# Side-chain swaps in a minibinder against FliS

The target is the flagellar export chaperone FliS from an unclassified Desulfotomaculum: MVKEQITSYAQNKVTTAPPEKLVLMLYEEALNFIAQAKQALEAGNLAKTNYFLGCSQKILNELRASLNFEAGEIAFNLERIYEYLNFRLMQANVKKDAKVLTEVVELLTEIKGAWAKSACKLSS

The starting design is a 73-residue minibinder: SEEEFVRNLSRIFSMIKNLPDLSEEEKRRLIQYLADFFYEVAVAGSDGTEEDRRRLRRLIRRVFEKLGLEYED

Predicted structure:
């Protein structure tokens, strides 16, 4: 139910945005969930940690599922990167390791930044 | 800017080099996937000319050389 409301809210917010903005919004949501997971982990709340990391992994799976492999090598490279990030989120959850979460945040932030720069150029 | 591009890549690739729980082969593959991704996105954000492509490859190669890595372009 909460998952359905979050998905519905994101879909409503995105219906007026260009497709490349949809990808950026998914990155932002994943980063928000990882930040909440990290905060929960530091507070010793393992249930919330598991929940928020699960939410972020579902978003990464959505990003993987949305890849257009007819767009060339970029889609294959992104698939490998998303597989790595999902694996690291799982490792962080199993090991309760906030440093791995920081690594994932840094990687996602740089990837999001690259998309934002490209999307801005294309929409002008 | 080109300086920001180089700085950001250097920071990310250096971080990956220092990951304690990845093999050297896994680090190399991840760095290469990221380099190719950042290249393609930077080309898309440029005019996409052959000169732009050569310039971007040169920037990435500079990062790899500074970090002691071999770049497969």
């Amino acid at each position: 139910m909460v998952k359905e409301q979050i998905t519905s809210y994101a879909q409503n917010k995105v219906t007026t945005a260009p497709p490349e903005k949809l990808v950026l919004m998914l990155y932002e949501e994943a980063l928000n969930f990882i930040a909440q997971a990290k905060q929960a982990l530091e507070a010793g709340n393992l249930a919330k940690t598991n929940y928020f990391l699960g939410c972020s992994q579902k978003i990464l799976n959505e990003l993987r599922a949305s890849l257009n492999f007819e767009a060339g090598e970029i889609a294959f490279n992104l698939e490998r990167i998303y597989e790595y990030l999902n694996f690291r989120l799982m490792q962080a959850n199993v090991k309760k390791d906030a440093k791995v979460l920081t690594e994932v945040v840094e990687l996602l932030t740089e990837i999001k930044g690259a998309w934002a720069k490209s999307a801005c150029k294309l929409s002008s | 800017s080109e300086e920001e591009f180089v700085r950001n890549l250097s920071r990310i690739f250096s971080m990956i080099k220092n990951l304690p729980d990845l093999s050297e082969e896994e680090k190399r593959r991840l760095i290469q996937y990221l380099a190719d991704f950042f290249y393609e996105v930077a080309v898309a954000g440029s005019d996409g000319t052959e000169e732009d492509r050569r310039r971007l490859r040169r920037l990435i190669r500079r990062v790899f050389e500074k970090l002691g890595l071999e770049y497969e372009d």

The site is helical. Target residues Ile74, Leu78, Ile81, Leu107, Ile111 and Ala114 form a hydrophobic patch, bordered by polar and charged side chains. The binder faces it with two helices and their connecting loop.

All structures and binding changes here are computed predictions, not laboratory observations. Every swap is in the binder, and each variant is compared with the parent sequence, meaning the best design so far.

## N8K, L19A and V41A

Problem: Asn8 in the first helix touches target Glu110, loop residue Leu19 meets target Glu103, and Val41 in the second helix rests on target Ala114. Is a variant with N8K, L19A and V41A predicted to outperform the parent sequence?

Solution: Yes, it outperforms, and all three swaps carry forward. Lys8 forms a salt bridge with Glu110, Ala19 only grazes target Arg88, and Ala41 still meets Ala114. Binder Asp21 gains a hydrogen bond to target Gln91. The new charge pair may help, but no swap is tested alone.

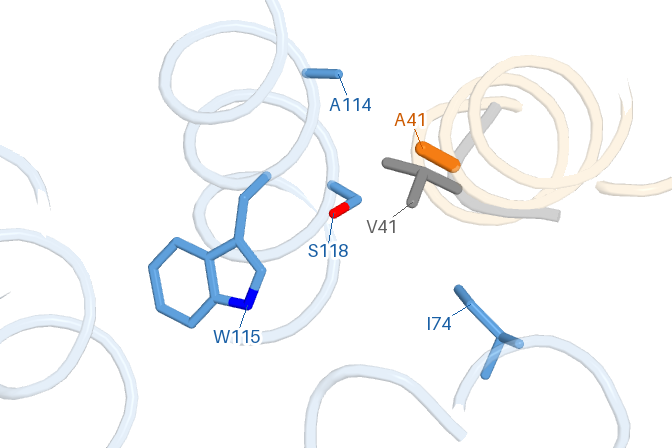
V41A beside target Ile74, Ala114, Trp115 and Ser118, with the old side chain gray, the new one orange and target residues blue. Only one of the repeated predictions is pictured each time, with dashes for its possible hydrogen bonds; the text follows the consensus of the predictions, so the two can differ.

## M15I

Problem: Met15, in the first helix, lies against target Glu103. What is the predicted binding outcome of M15I?

Solution: A reduction, so Met15 stays. Ile15 touches target Glu103, Glu106 and Leu107, and this wider contact does not explain the loss. Perhaps a stiff, branched side chain fits less comfortably than flexible methionine.

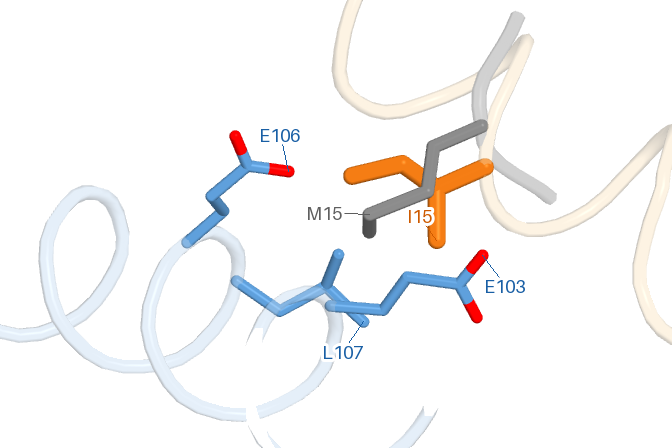
M15I beside target Glu103, Glu106 and Leu107.

## K8Q, R11Q and G45R

Problem: Lys8 pairs with target Glu110, nearby Arg11 has no lasting contact, and Gly45 in the second helix skims target Lys117, Ser118 and Lys121. Do K8Q, R11Q and G45R sacrifice predicted binding strength?

Solution: Yes, a great deal, and the variant is dropped. It cannot be placed reliably on the target. Removing positive charge near a glutamate and adding it near lysines could both contribute.

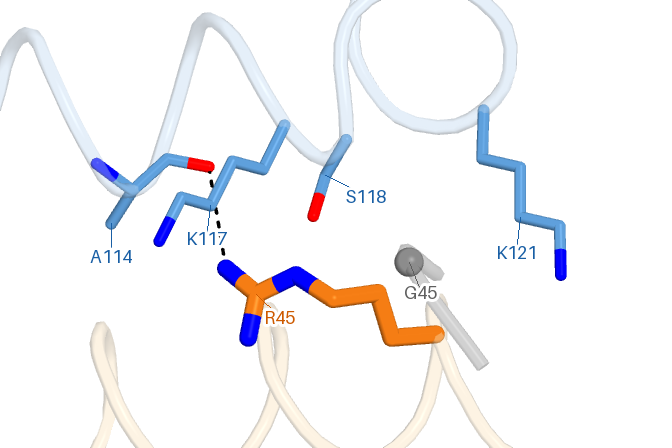
G45R beside target Ala114, Lys117, Ser118 and Lys121.

## D21K

Problem: Loop residue Asp21 hydrogen-bonds to target Gln91 and forms a salt bridge with target Lys95. How does the D21K variant fare in the model?

Solution: It fares far worse, with no dependable binding arrangement, so Asp21 stays. Reversing the charge probably turns attraction to Lys95 into repulsion.

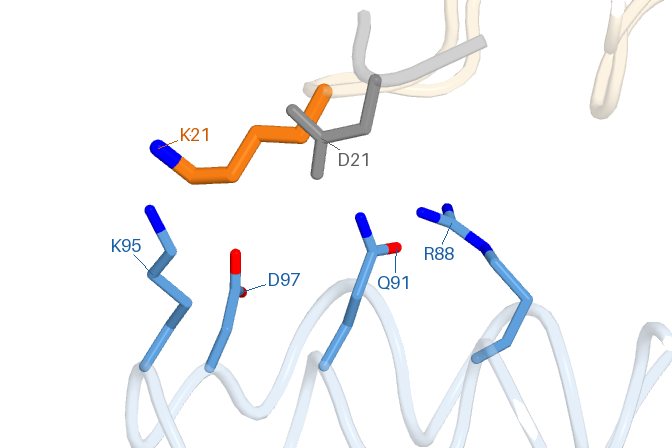
D21K beside target Arg88, Gln91, Lys95 and Asp97.

## K8E

Problem: Lys8 lies against target Glu110 and pairs with its charge. Is K8E likely to hurt the modelled interaction?

Solution: Yes, it likely hurts badly, and Lys8 stays. Glu8 still touches Glu110, bringing negative charges together, and binder Asp47 loses its salt bridge to target Lys121. Repulsion at Glu110 is the simplest explanation.

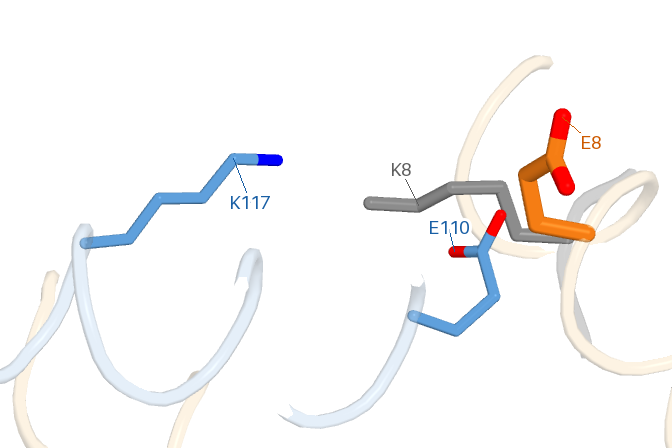
K8E beside target Glu110 and Lys117.

## R11Q, F37L and F38I

Problem: Arg11 has no stable partner. In the second helix, Phe37 covers target Ile74, Leu78, Ile81, Ile111 and Ala114, while Phe38 meets target Glu110, Ile111 and Ala114. Is a variant with R11Q, F37L and F38I predicted to outperform the parent sequence?

Solution: No, it underperforms severely and is discarded. No convincing complex emerges. Leucine and isoleucine may be too small to replace the rings, although R11Q could share the blame.

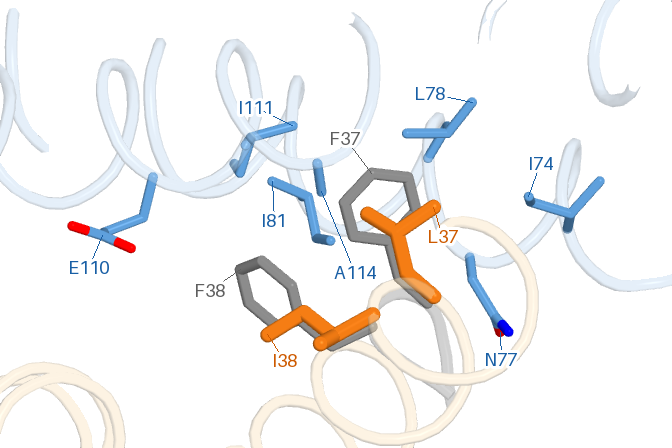
F37L and F38I among target Ile74, Leu78, Ile81, Glu110, Ile111 and Ala114.

## F37N

Problem: Phe37 sits in the middle of the target's hydrophobic patch. What is the predicted binding outcome of F37N alone?

Solution: A large reduction, so Phe37 stays. The model finds no trustworthy placement. A small polar amide would probably leave the patch poorly covered, with few hydrogen-bond partners to compensate.

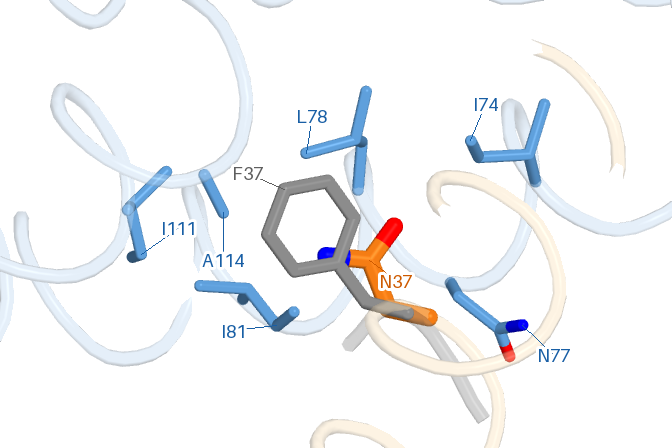
F37N laid onto the parent sequence's pose, among target Ile74, Leu78, Ile81, Ile111 and Ala114.

## R11H, D36I and F37Q

Problem: Arg11 lacks a consistent contact, Asp36 in the second helix brushes target Asn77, and Phe37 fills the patch. Do R11H, D36I and F37Q sacrifice predicted binding strength?

Solution: Yes, heavily, and none is kept. The binder's position becomes uncertain. A polar residue at 37 is a plausible cause, given F37N, but the other swaps may matter too.

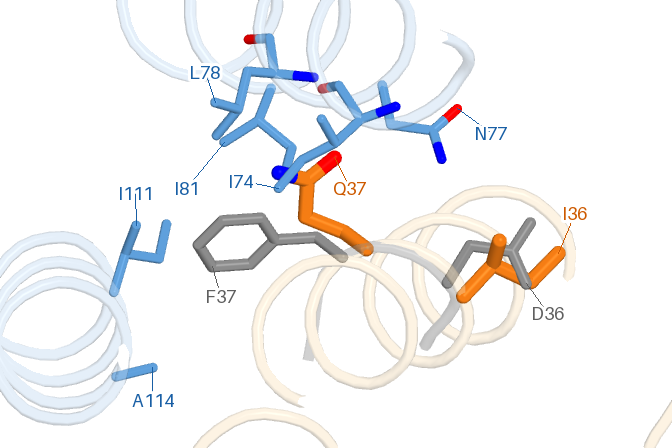
F37Q and D36I near target Ile74, Asn77, Leu78, Ile81 and Ile111.

## D47N

Problem: Asp47, in the loop after the second helix, forms a salt bridge with target Lys121. How does the D47N variant fare in the model?

Solution: It fares worse, so Asp47 stays. Asn47 makes no lasting target contact. Since the two side chains are similar in shape, the missing charge probably accounts for the loss.

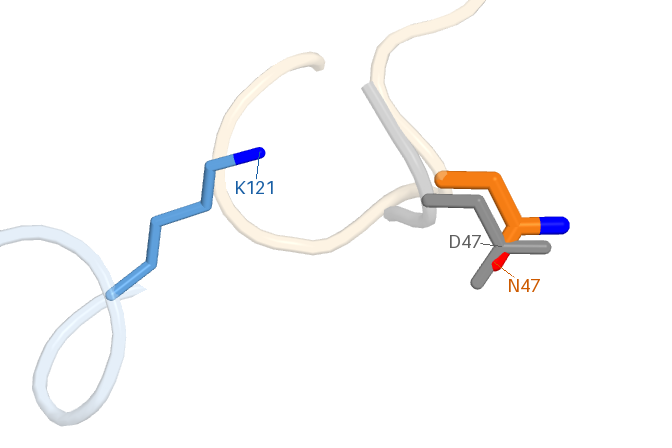
D47N beside target Lys121.

## P20E

Problem: Pro20, in the connecting loop, has no regular contact with the target. Is P20E likely to hurt the modelled interaction?

Solution: No, it should help, and P20E joins the parent sequence. Glu20 forms a salt bridge with target Lys99. Binder Asp21 now hydrogen-bonds to target Gln91 through backbone, while binder Lys8 loses its bridge to target Glu110. The added negative charge, a more flexible loop, or both may explain the gain.

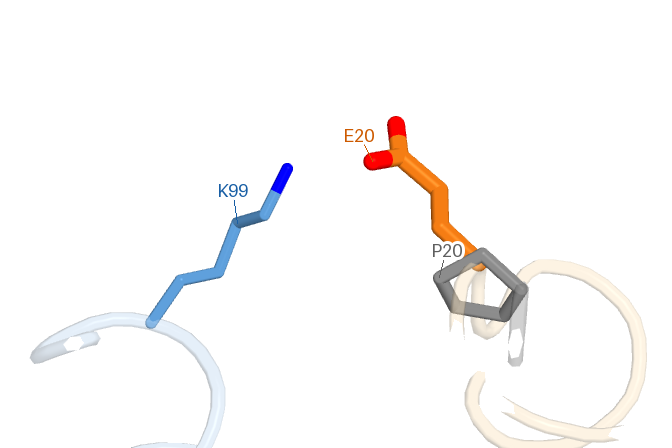
P20E beside target Lys99.

## L34F, F37M and A44N

Problem: Along the second helix, Leu34 touches target Ile81 and Leu107, Phe37 spans the patch, and Ala44 just reaches target Ser118. Is a variant with L34F, F37M and A44N predicted to outperform the parent sequence?

Solution: No, it underperforms by a wide margin and is set aside. Phe34 adds contact with target Ile111, Met37 loses target Ala114, and Asn44 grazes target Trp115 and Lys121. Much of the contact survives, so the size of the loss is unexplained, though poorer shape matching is possible.

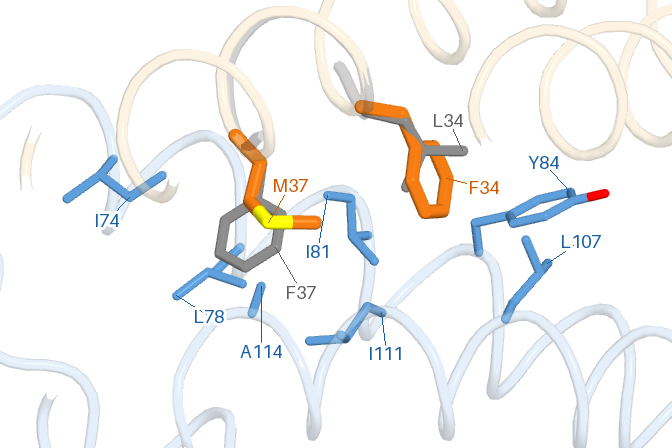
F37M and L34F among target Ile74, Leu78, Ile81, Leu107, Ile111 and Ala114.

## Y33H

Problem: Tyr33, in the second helix, leans on target Arg80. What is the predicted binding outcome of Y33H?

Solution: No meaningful shift, so Tyr33 stays. His33 still meets Arg80 and adds a hydrogen bond to target Asn77, while binder Lys8 regains its salt bridge. This polar edge of the site appears to accept either ring.

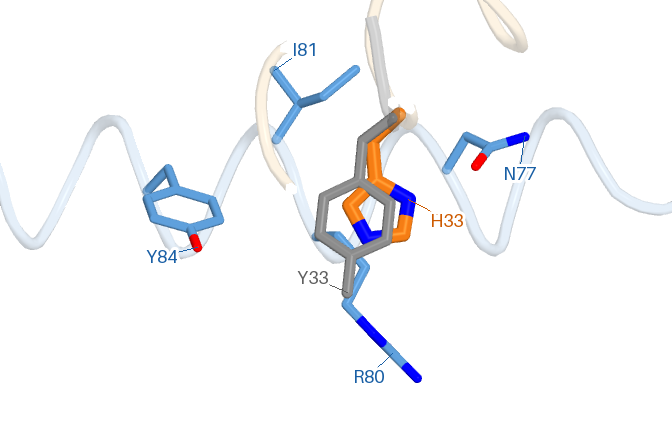
Y33H beside target Asn77, Arg80, Ile81 and Tyr84.

## E26R, F37H and E40Q

Problem: In the second helix, Glu26 touches target Tyr84, Phe37 occupies the patch, and Glu40 rests on target Ile74 near the like charge of target Glu73. Do E26R, F37H and E40Q sacrifice predicted binding strength?

Solution: Yes, sharply, and the parent sequence stands. No reliable complex is predicted. Any relief of repulsion at Glu73 may be outweighed by placing a smaller, polar ring in the patch, though the effects cannot be separated.

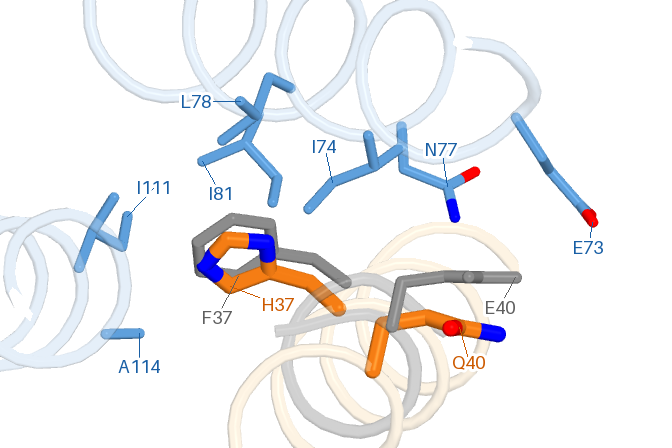
F37H and E40Q near target Glu73, Ile74, Leu78, Ile81 and Ile111.

## E20D

Problem: Glu20 reaches from the loop to pair with target Lys99. How does the E20D variant fare in the model?

Solution: It fares about equally, so Glu20 stays. The shorter Asp20 gives up Lys99 and makes a backbone hydrogen bond with target Arg88, while the Lys8 bridge to target Glu110 returns. The particular pairing with Lys99 therefore seems dispensable.

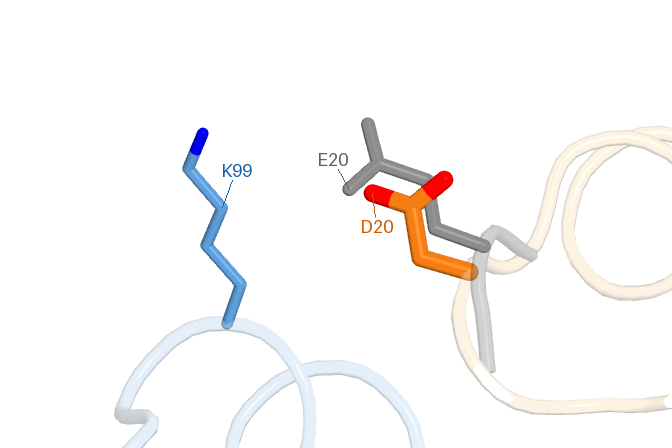
E20D beside target Lys99.

## L34P

Problem: Leu34 nestles against target Ile81 and Leu107 from within the second helix. Is L34P likely to hurt the modelled interaction?

Solution: Yes, it likely hurts greatly, and Leu34 stays. The model cannot settle on a placement. Proline lacks the backbone hydrogen a helix needs, so it may distort the helix that also carries Phe37 and Phe38.

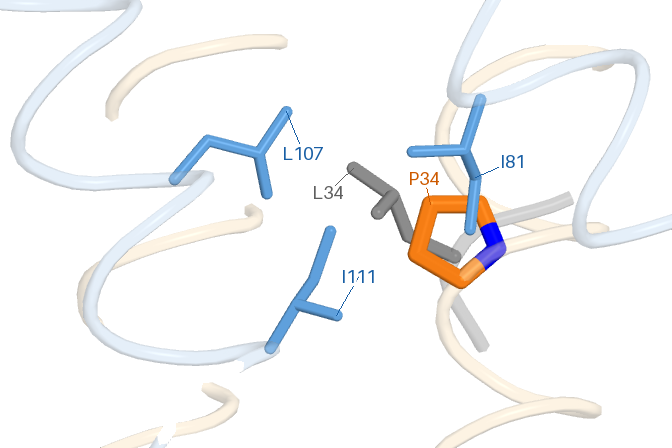
L34P beside target Ile81, Leu107 and Ile111.

## L34Y

Problem: Leu34 offers a medium-sized, nonpolar side chain to target Ile81 and Leu107. Is the L34Y variant predicted to outperform the parent sequence?

Solution: No, it falls far behind, with no credible docking, and is dropped. Tyrosine may crowd the space and bury a hydroxyl group. Crowding would also fit the earlier variant containing L34F.

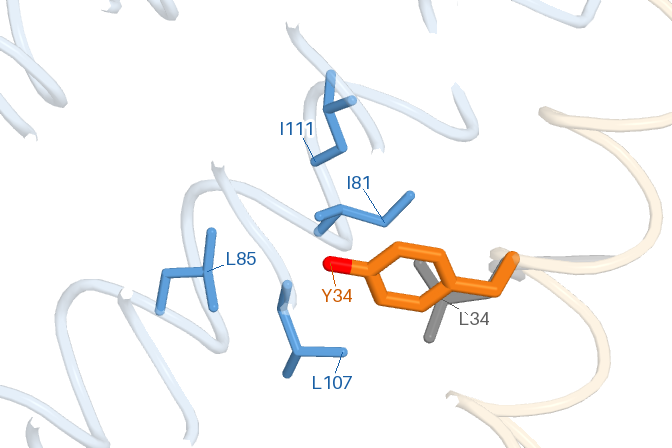
L34Y beside target Ile81, Leu85, Leu107 and Ile111.

## L30N

Problem: Leu30, in the second helix, lies against target Tyr84. What is the predicted binding outcome of L30N?

Solution: An improvement, and L30N is kept. Asn30 still touches Tyr84. Binder Lys8 recovers its bridge to target Glu110, and binder Ile12 regains contact with target Leu107. The local contact does not explain the gain, but a smaller residue may let the binder seat differently.

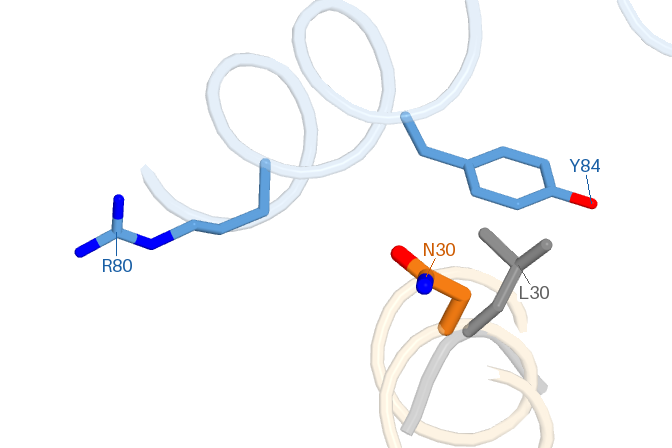
L30N beside target Arg80 and Tyr84.

## The resulting design

The best design carries N8K, L19A, P20E, L30N and V41A. It is predicted to bind far better than the start, with a confidently modelled interface.

Its sequence is: SEEEFVRKLSRIFSMIKNAEDLSEEEKRRNIQYLADFFYEAAVAGSDGTEEDRRRLRRLIRRVFEKLGLEYED

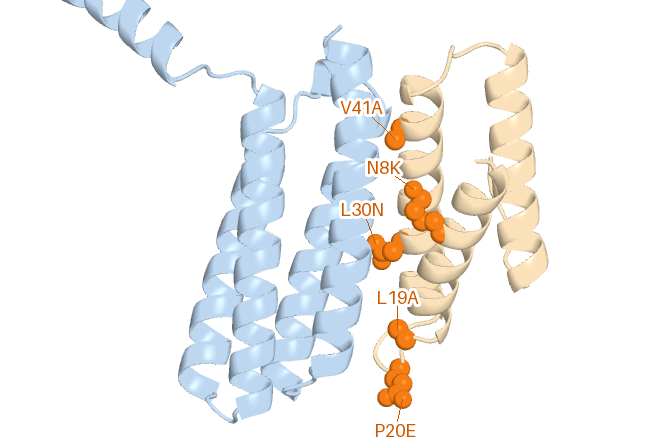
The whole final complex, with the target pale blue, the binder pale orange and side chains that differ from the start as orange spheres.

## What FliS wants from a binder

The predictions favor a hydrophobic center on the binder's second helix, with Leu34, Phe37 and Phe38 covering the patch around target Ile81 and Ile111. Every variant that replaces Phe37 or Leu34 does far worse, while Phe38 is never changed alone.

Around that center, they favor complementary charges: Lys8 facing target Glu110, Asp21 facing target Lys95, and Asp47 near target Lys121, although that last pairing is not evident in the final model. Either acidic residue suits position 20. At the edges, the model prefers methionine to isoleucine at 15 and asparagine to leucine at 30, and accepts tyrosine or histidine at 33.

The predictions argue against like charges facing each other, small polar residues at 37, and proline or a bulky ring at 34. Extra contacts alone do not ensure better predicted binding.